Fitting a nanobody to the strands of an EF1B exchange domain

A binding site made mostly of β-strands poses a mixed chemical problem. Greasy side chains lie beside amides, charged groups and backbone atoms, so a binder must cover the nonpolar patches without leaving buried polar groups short of partners. The target here is an Oppiidae protein containing the guanine nucleotide exchange domain of the translation elongation factor EF1B beta/delta subunit, and the binder is a nanobody. Every structure, and every gain, loss or tie described, is a computed estimate and not a measurement.

Target sequence: MVVSVQQVDEEAEKAKAERVQAYHEKKSKKAAVIAKSNVILDVKPWDDETDMKAMEAKVRTIAMDGLVWGVSKLVPLAYGIFKLQIVCVVEDEKVSIDDLTEQIEAFEDFVQSVDIAAFQKI

Starting nanobody: QVQLVETGGGLVQPGGSLKLSCAASGSINDFYLVGWYRQAPGKQRELVATMWGEYTIYSEDSVKGRFTISRDNAKNTVYLQMNSLKPEDTAVYYCNAQDTARFGAEYWGQGTQVTVSS

Structure prediction before any mutation:
């Protein structure tokens, strides 16, 4: 009785496939447990002459591992001044809101302050 | 100050439907972040779905395509339409609202029981 080269290759590929499948199942379960939060930030300009569209564009240039920007609104404050309310989703272990806030505030020609308007743990 | 009251819970068979309502005692507008949470016995409370203004900004993976959050600002009411219900959807469902105009203004309902059992 002769064992073919194809039979040996099939056993090796089955073992490899089983290890790859176990790895993907572990990663899939770990990804499903990743703690995330919805965060709404208030981004306030210096005055009513600030280009709010340009300010939002600057904010959205911030890229951090675990950060995804969402929808936004302009909200009246007073005397014709608006603030930007913007949603982001953050992975709790990867994104420090303090760090994100500091990066937004670094746009000093647009941004006076950043505050948390709402927070939801997912 | 806002008070939230959930209604519409009950006992339903697998595959059935329920519509939960969350009545707010005060005005809720498009700047309120509104959502539904659920807590099964022995488990942590989890976010099911949330809206900010007209946007559904979150739906939990296990309920996507089955549950729909909506709101009627004229009635100060938030809804959760639950279709194709499964036994694992059994939980106390809580309505939540955060006023994004007032940091820290968060309100919870008392919860309504949903039981899915054959």
């Amino acid at each position: 009785m002769v064992v073919s080269v194809q039979q040996v290759d099939e056993e090796a590929e089955k073992a490899k496939a089983e290890r790859v499948q176990a790895y993907h199942e572990k990663k899939s379960k770990k990804a499903a447990v990743i703690a995330k939060s919805n965060v709404i930030l208030d981004v306030k300009p210096w005055d009513d002459e600030t280009d709010m569209k340009a300010m939002e564009a600057k904010v959205r240039t911030i890229a951090m591992d675990g950060l995804v920007w969402g929808v936004s609104k302009l909200v009246p404050l007073a005397y014709g001044i608006f603030k930007l309310q913007i949603v982001c989703v953050v992975e709790d272990e990867k994104v420090s809101i303090d760090d994100l806030t500091e990066q937004i505030e670094a746009f000093e020609d647009f941004v006076q302050s950043v505050d948390i308007a709402a927070f939801q743990k997912i | 100050q806002v008070q939230l009251v959930e209604t519409g819970g009950g006992l339903v068979q697998p595959g059935g439907s329920l519509k939960l309502s969350c009545a707010a005692s005060g005005s809720i507008n498009d700047f309120y972040l509104v959502g539904w949470y659920r807590q099964a016995p022995g488990k942590q409370r989890e976010l099911v779905a949330t809206m900010w203004g007209e946007y559904t900004i979150y739906s939990e993976d296990s309920v996507k395509g089955r549950f729909t959050i909506s709101r009627d600002n004229a009635k100060n009411t938030v809804y959760l339409q639950m279709n194709s219900l499964k036994p694992e959807d059994t939980a106390v469902y809580y309505c939540n609202a955060q006023d994004t105009a007032r940091f820290g203004a968060e309100y919870w309902g008392q919860g309504t029981q949903v039981t899915v059992s054959s």

Residues are numbered sequentially along each chain, not by an antibody scheme. Each step is compared with the baseline, the best design up to that point.

The first step is Q98E/D99I/F103M, all in the binder's CDR3 loop. Q98 hydrogen-bonds to the backbone of target F119, D99 grazes target A117, and F103 rests on target I116 and A117. Predicted binding is greatly reduced. The model finds no reliable placement for the variant, so no new contacts can be read and no one swap can be blamed.

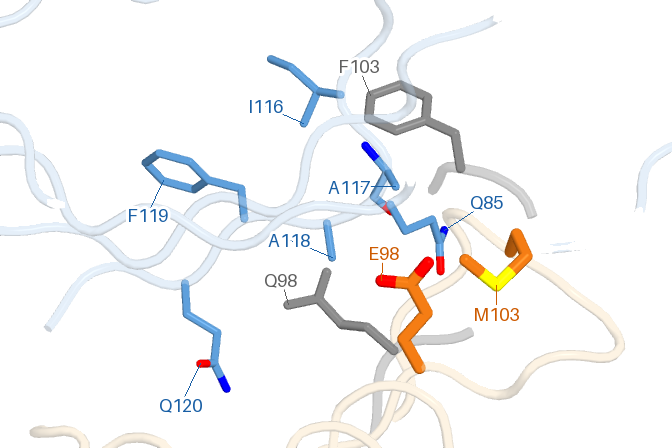
F103M and Q98E laid onto the earlier pose near target Q85 and I116 to Q120, with old side chains gray, new ones orange and target residues blue. Each close-up shows one of several predicted models, with close polar atoms joined by dashes; the text goes by what most predictions agree on, which may be fewer bonds.

The next step is T50S/Y58I/Q98H. In CDR2, T50 packs against target Q120 and hydrogen-bonds to it, while Y58 lies on target I122; Q98 has its bond to target F119. The variant ranks far lower. S50 bonds to target N38 and Q120, and I58 still meets I122, but H98 only skims the target. Binder D30 also loses its backbone bond to target K73. These losses may add up, though their causes cannot be separated.

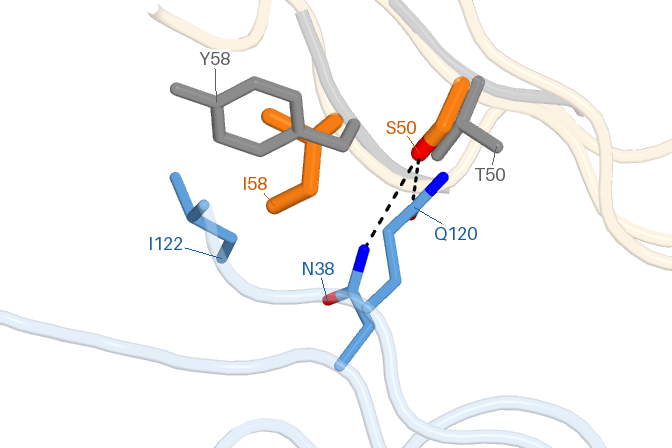
T50S and Y58I with target N38, Q120 and I122.

L33T changes a CDR1 leucine that lies against target I40 and Q120. The result is expected to be a much weaker binder. T33 gains a hydrogen bond to Q120 but gives up the leucine's packing, which suggests that a well-fitted nonpolar side chain is worth more here than an added polar contact.

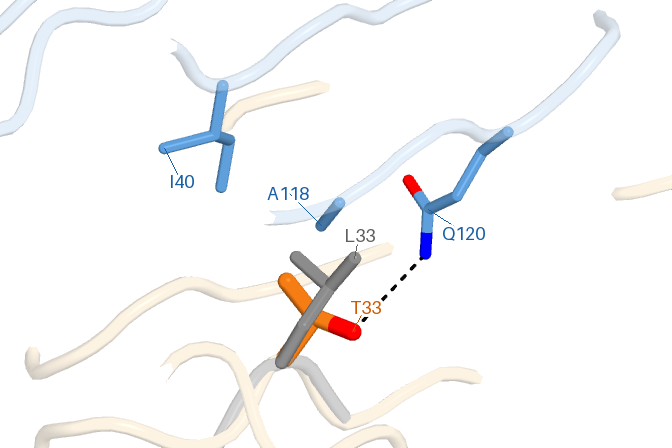
L33T with target I40, A118 and Q120, the old binder laid onto the new pose.

Q98V replaces the CDR3 glutamine that bonds to the backbone of target F119. Predicted binding is reduced. V98 only brushes target A118, and binder F103 leaves target A117, although framework Y37 gains a bond to the backbone of target K121. Short, branched valine probably reaches too little of the target to replace what glutamine supplied.

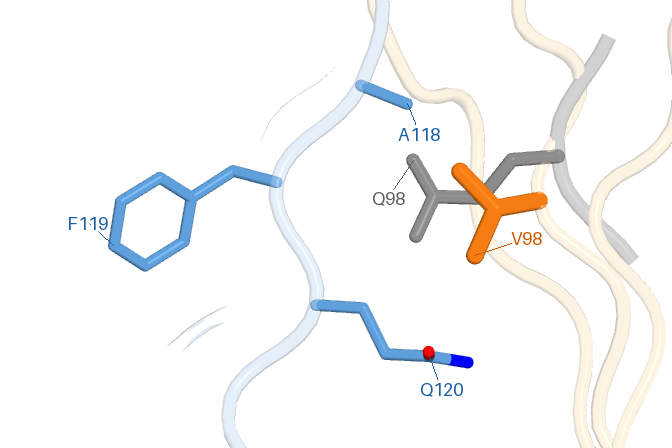
Q98V with target A118, F119 and Q120.

T50R puts a long, positive side chain in place of the threonine that meets target Q120. By the model, this variant is less likely to bind. R50 keeps the Q120 contacts and adds bonds to target N38 and the K121 backbone. However, binder L33 loses target I40, and binder T100 loses its bonds to target Q85. Making room for arginine seems to cost more than its new bonds return.

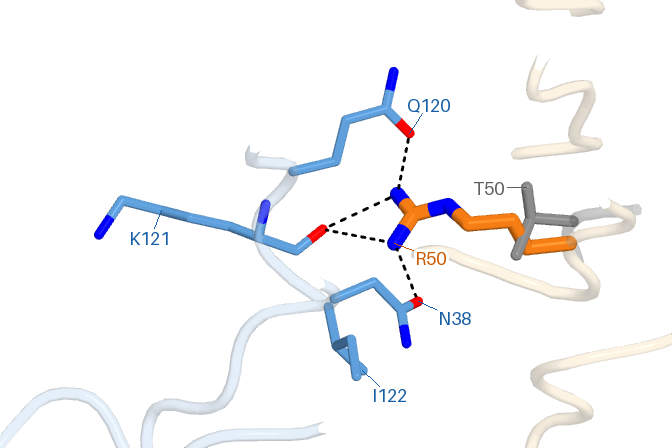
T50R with target N38, Q120, K121 and I122.

T100S removes one methyl group from a CDR3 residue that bonds to target Q85 through both backbone and side chain. Predicted binding falls sharply. S100 makes no lasting contact, the pose shifts, and binder D30 and F31 lose contacts with target K73 and V75, respectively. Serine retains the hydroxyl, so threonine's branched shape may be what holds the loop in position.

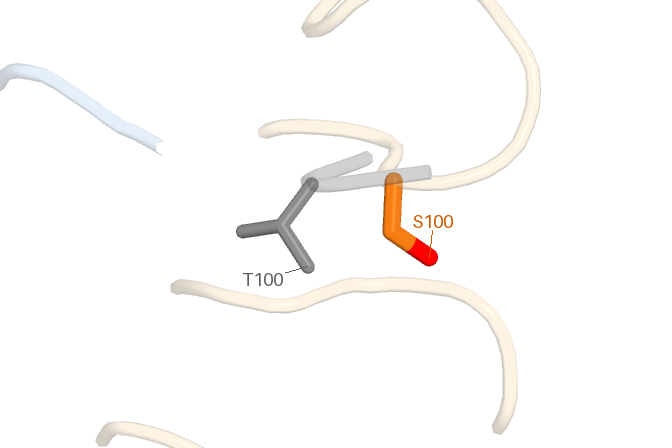
T100S, the old binder laid onto the new pose, with no target residue near enough to draw.

L33I/Y55P/T100L touches all three CDRs. L33 sits on target I40 and Q120, Y55 covers target V71, and T100 bonds to target Q85. The combination ranks far lower, and no trustworthy complex emerges. Leucine lacks threonine's hydroxyl and proline restricts the backbone, but either explanation is conjecture with the swaps combined.

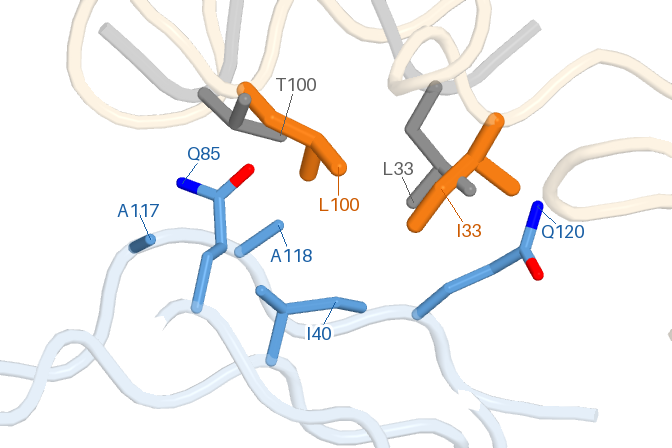
T100L and L33I with target I40, Q85, A117, A118 and Q120.

L33F enlarges the leucine that contacts target I40 and Q120. This design is expected to be a weaker binder. F33 spreads over target N38, I40 and A118 to Q120, but the pose moves, separating binder T100 from target Q85 and binder F31 from target V75. The ring apparently wins its broader contact by displacing the rest of the interface.

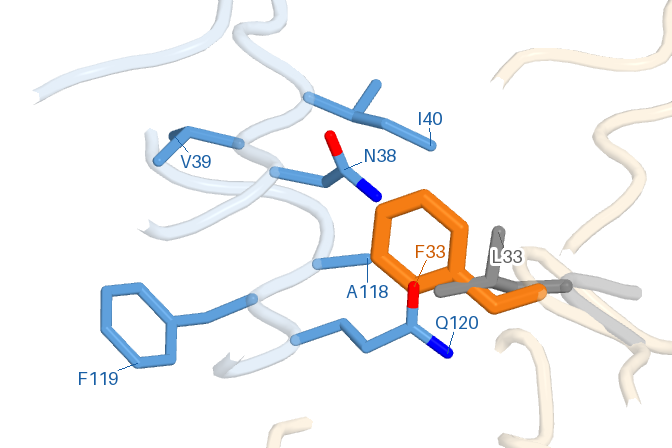
L33F with target N38 to I40 and A118 to Q120, the old binder laid onto the new pose.

F31N exchanges a CDR1 ring lying on target K73 and V75 for a small amide. Predicted binding is improved, and F31N enters the baseline. N31 touches those same residues only lightly, so the contacts do not explain the gain. A polar group may simply suit the neighborhood of a charged lysine better.

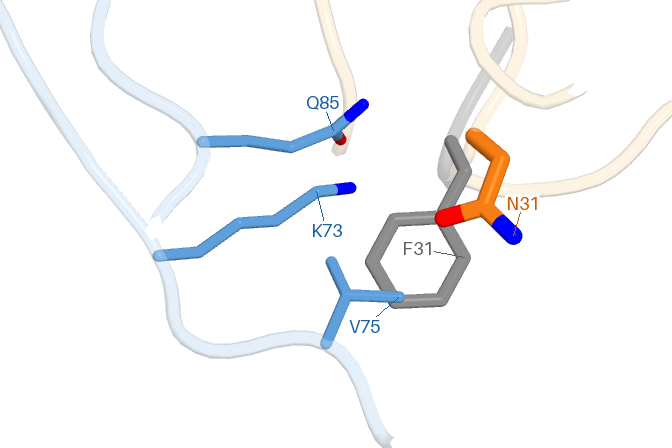
F31N with target K73, V75 and Q85.

Y55H alters the CDR2 tyrosine that covers target V71. Predicted binding is essentially unchanged, and the baseline keeps tyrosine. H55 also lies on V71, suggesting that either flat ring can provide this contact.

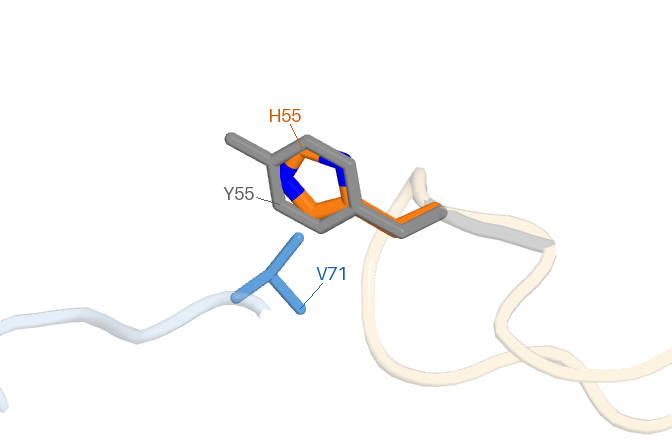
Y55H with target V71.

I57L rearranges a CDR2 side chain that only skirts target N38, V71 and V87. The variant ranks higher and becomes the baseline, now carrying F31N/I57L. L57 settles against V87. Leucine is the same size as isoleucine but branches farther from the backbone, which probably brings its methyl groups within better reach of the valine.

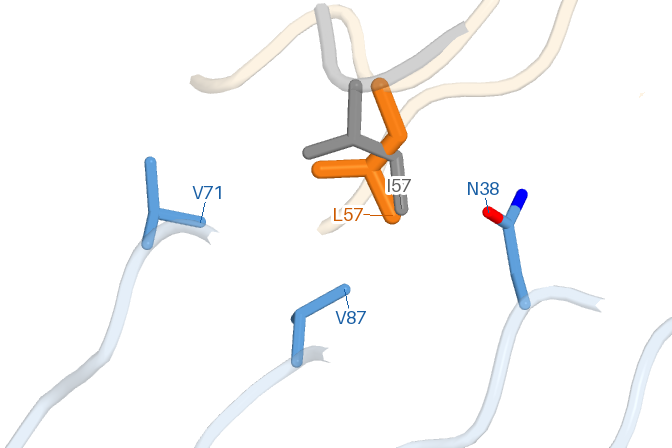
I57L with target N38, V71 and V87.

Next comes N31D/L33R/W52Y. In this baseline N31 grazes target K73, L33 contacts target Q120, and W52 of CDR2 spans target I40, V71, K73, Q85 and V87. The model makes this variant much less likely to bind and cannot place it with confidence. Charge at position 33 or a smaller ring at 52 could each disturb packing, but neither is isolated.

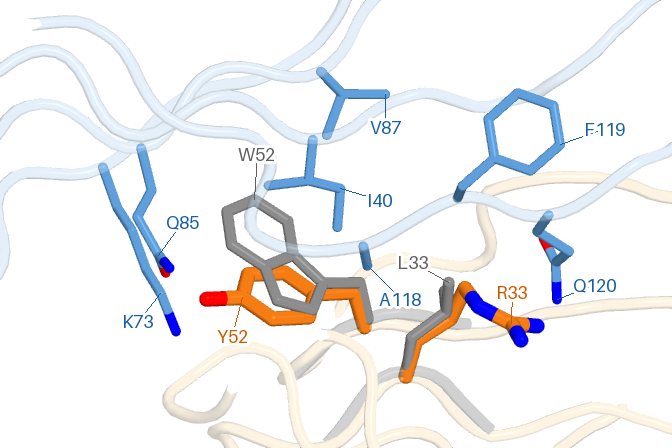
W52Y and L33R laid onto the earlier pose near target I40, K73, Q85, V87 and A118 to Q120.

F103P replaces the CDR3 phenylalanine, which now rests on target I116. The variant ranks about level with the baseline and is not kept. P103 contacts target A117 instead, so the large aromatic ring appears dispensable.

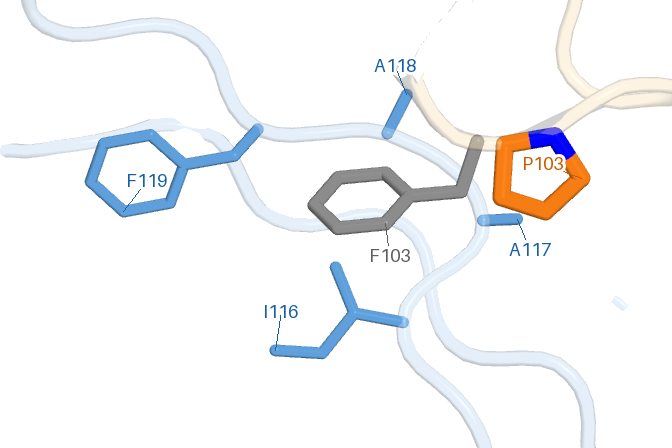
F103P with target I116 to F119.

L33E/T100K/F103I introduces two charges and trims a ring. L33 meets target Q120 and F103 meets target I116, while T100 is now modelled in only light contact with target I40, D42, Q85, A117 and A118. Predicted binding is greatly reduced, with no dependable pose. Burying charge near nonpolar residues could be costly, though the swaps cannot be judged individually.

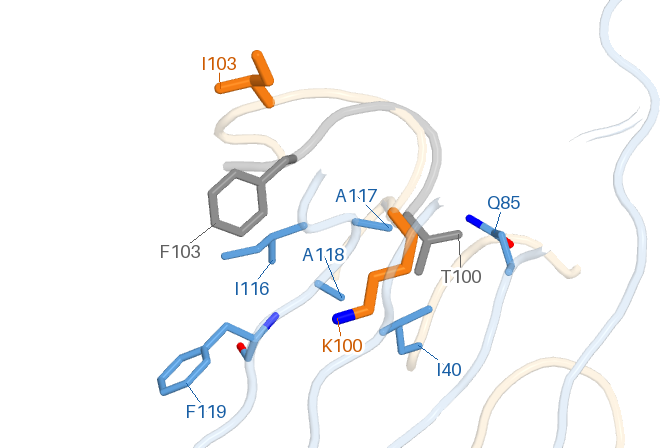
T100K and F103I laid onto the earlier pose near target I40, Q85 and I116 to F119.

T100Q offers a longer, neutral polar side chain where threonine lightly touches target Q85 and its neighbors. The design is expected to be a far weaker binder. No convincing complex forms in the model. Together with the serine result, this suggests that the ability to hydrogen-bond is not enough without threonine's compact shape.

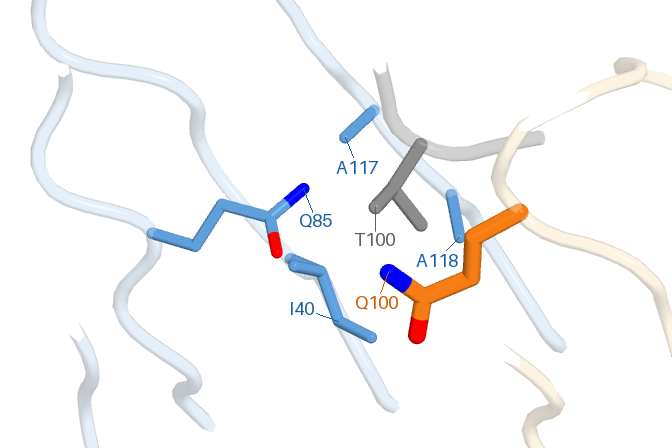
T100Q with target I40, Q85, A117 and A118.

T100E places an acid at the same position, where the light contacts include target I40, D42 and Q85. It ranks far lower, again without a reliable pose. Repulsion from D42 is possible, but neutral glutamine fares badly too, so poor fit is the more general inference.

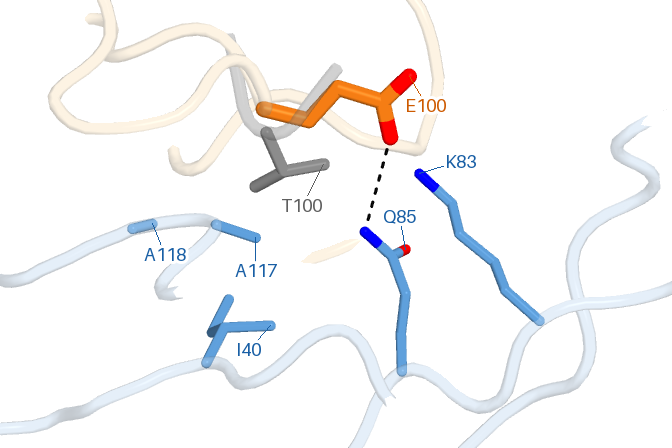
T100E with target I40, K83, Q85, A117 and A118.

Q98M/A101L/F103P reworks CDR3. Q98 bonds to the backbone of target F119, A101 has no persistent contact, and F103 lies on target I116. Predicted binding is improved, and all three swaps join the baseline. M98 packs against target Q120, L101 brushes target V75, K83 and Q85, and P103 skims target I116 and A117. Since F103P alone was neutral, the gain may come from the other swaps or from the combination. Methionine's reach could let it trade a hydrogen bond for packing where valine could not.

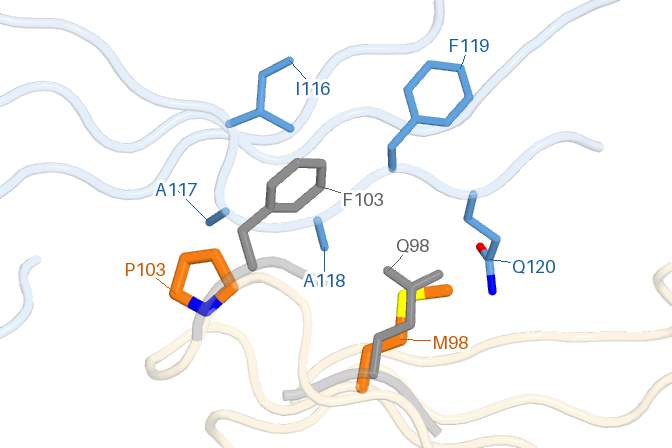
Q98M and F103P with target I116 to Q120.

L33F is now tried on this baseline, in which the leucine contacts target Q120. By the model, the variant is far less likely to bind. F33 reaches target N38, I40 and Q120, and binder Y37 gains a bond to Q120. These additions do not account for the drop, although the earlier phenylalanine result also suggests that the ring is too bulky.

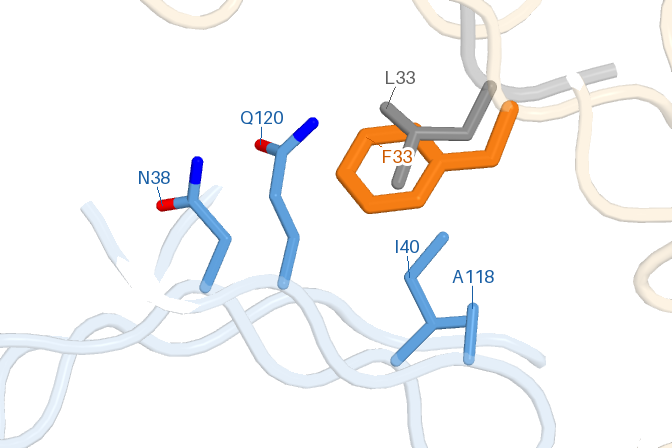
L33F with target N38, I40, A118 and Q120.

W52Q replaces the tryptophan that stretches across target I40, V71, S72, K73, Q85 and V87. Predicted binding is greatly reduced, and the model settles on no credible arrangement. A narrow, flexible amide probably cannot substitute for the broad indole surface that bridges these strands.

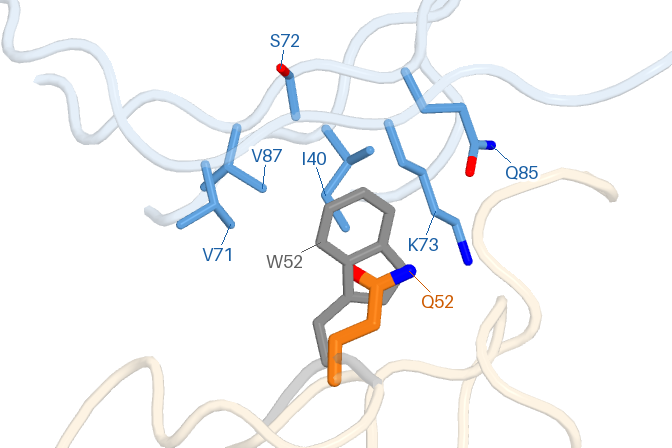
W52Q laid onto the earlier pose near target I40, V71 to K73, Q85 and V87.

The best design overall carries F31N/I57L/Q98M/A101L/F103P and ranks far above the starting nanobody. Its interface is predicted with confidence. In this complex, binder N31 hydrogen-bonds to target K73, and binder T100 shows its backbone and side-chain bonds to target Q85.

Final nanobody: QVQLVETGGGLVQPGGSLKLSCAASGSINDNYLVGWYRQAPGKQRELVATMWGEYTLYSEDSVKGRFTISRDNAKNTVYLQMNSLKPEDTAVYYCNAMDTLRPGAEYWGQGTQVTVSS

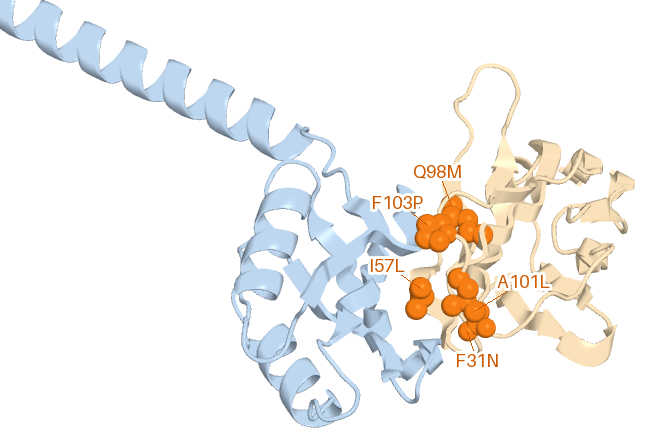
The whole final complex, with the target pale blue, the binder pale orange and side chains that differ from the start shown as orange spheres.

Against this target, the predictions favor a broad tryptophan at binder position 52, covering the patch around target I40, V71 and V87, with leucine at 57 against V87 and a ring at 55 on V71. They favor threonine at 100 beside target Q85 and, at position 31, a small amide near target K73, which also bonds to the backbone of binder D30. Target Q120 is best served by binder L33 and T50, joined by M98, whose benefit is seen only in combination. Binder L47 and Y58 cover target I122, though neither is tested alone, and position 103 tolerates proline.

The predictions argue against shrinking W52 to an amide, making L33 polar or aromatic, putting arginine at 50 or valine at 98, and replacing T100 with either smaller or longer polar side chains. Extra hydrogen bonds and wider contact are poor bargains in these models when they disturb the fit elsewhere.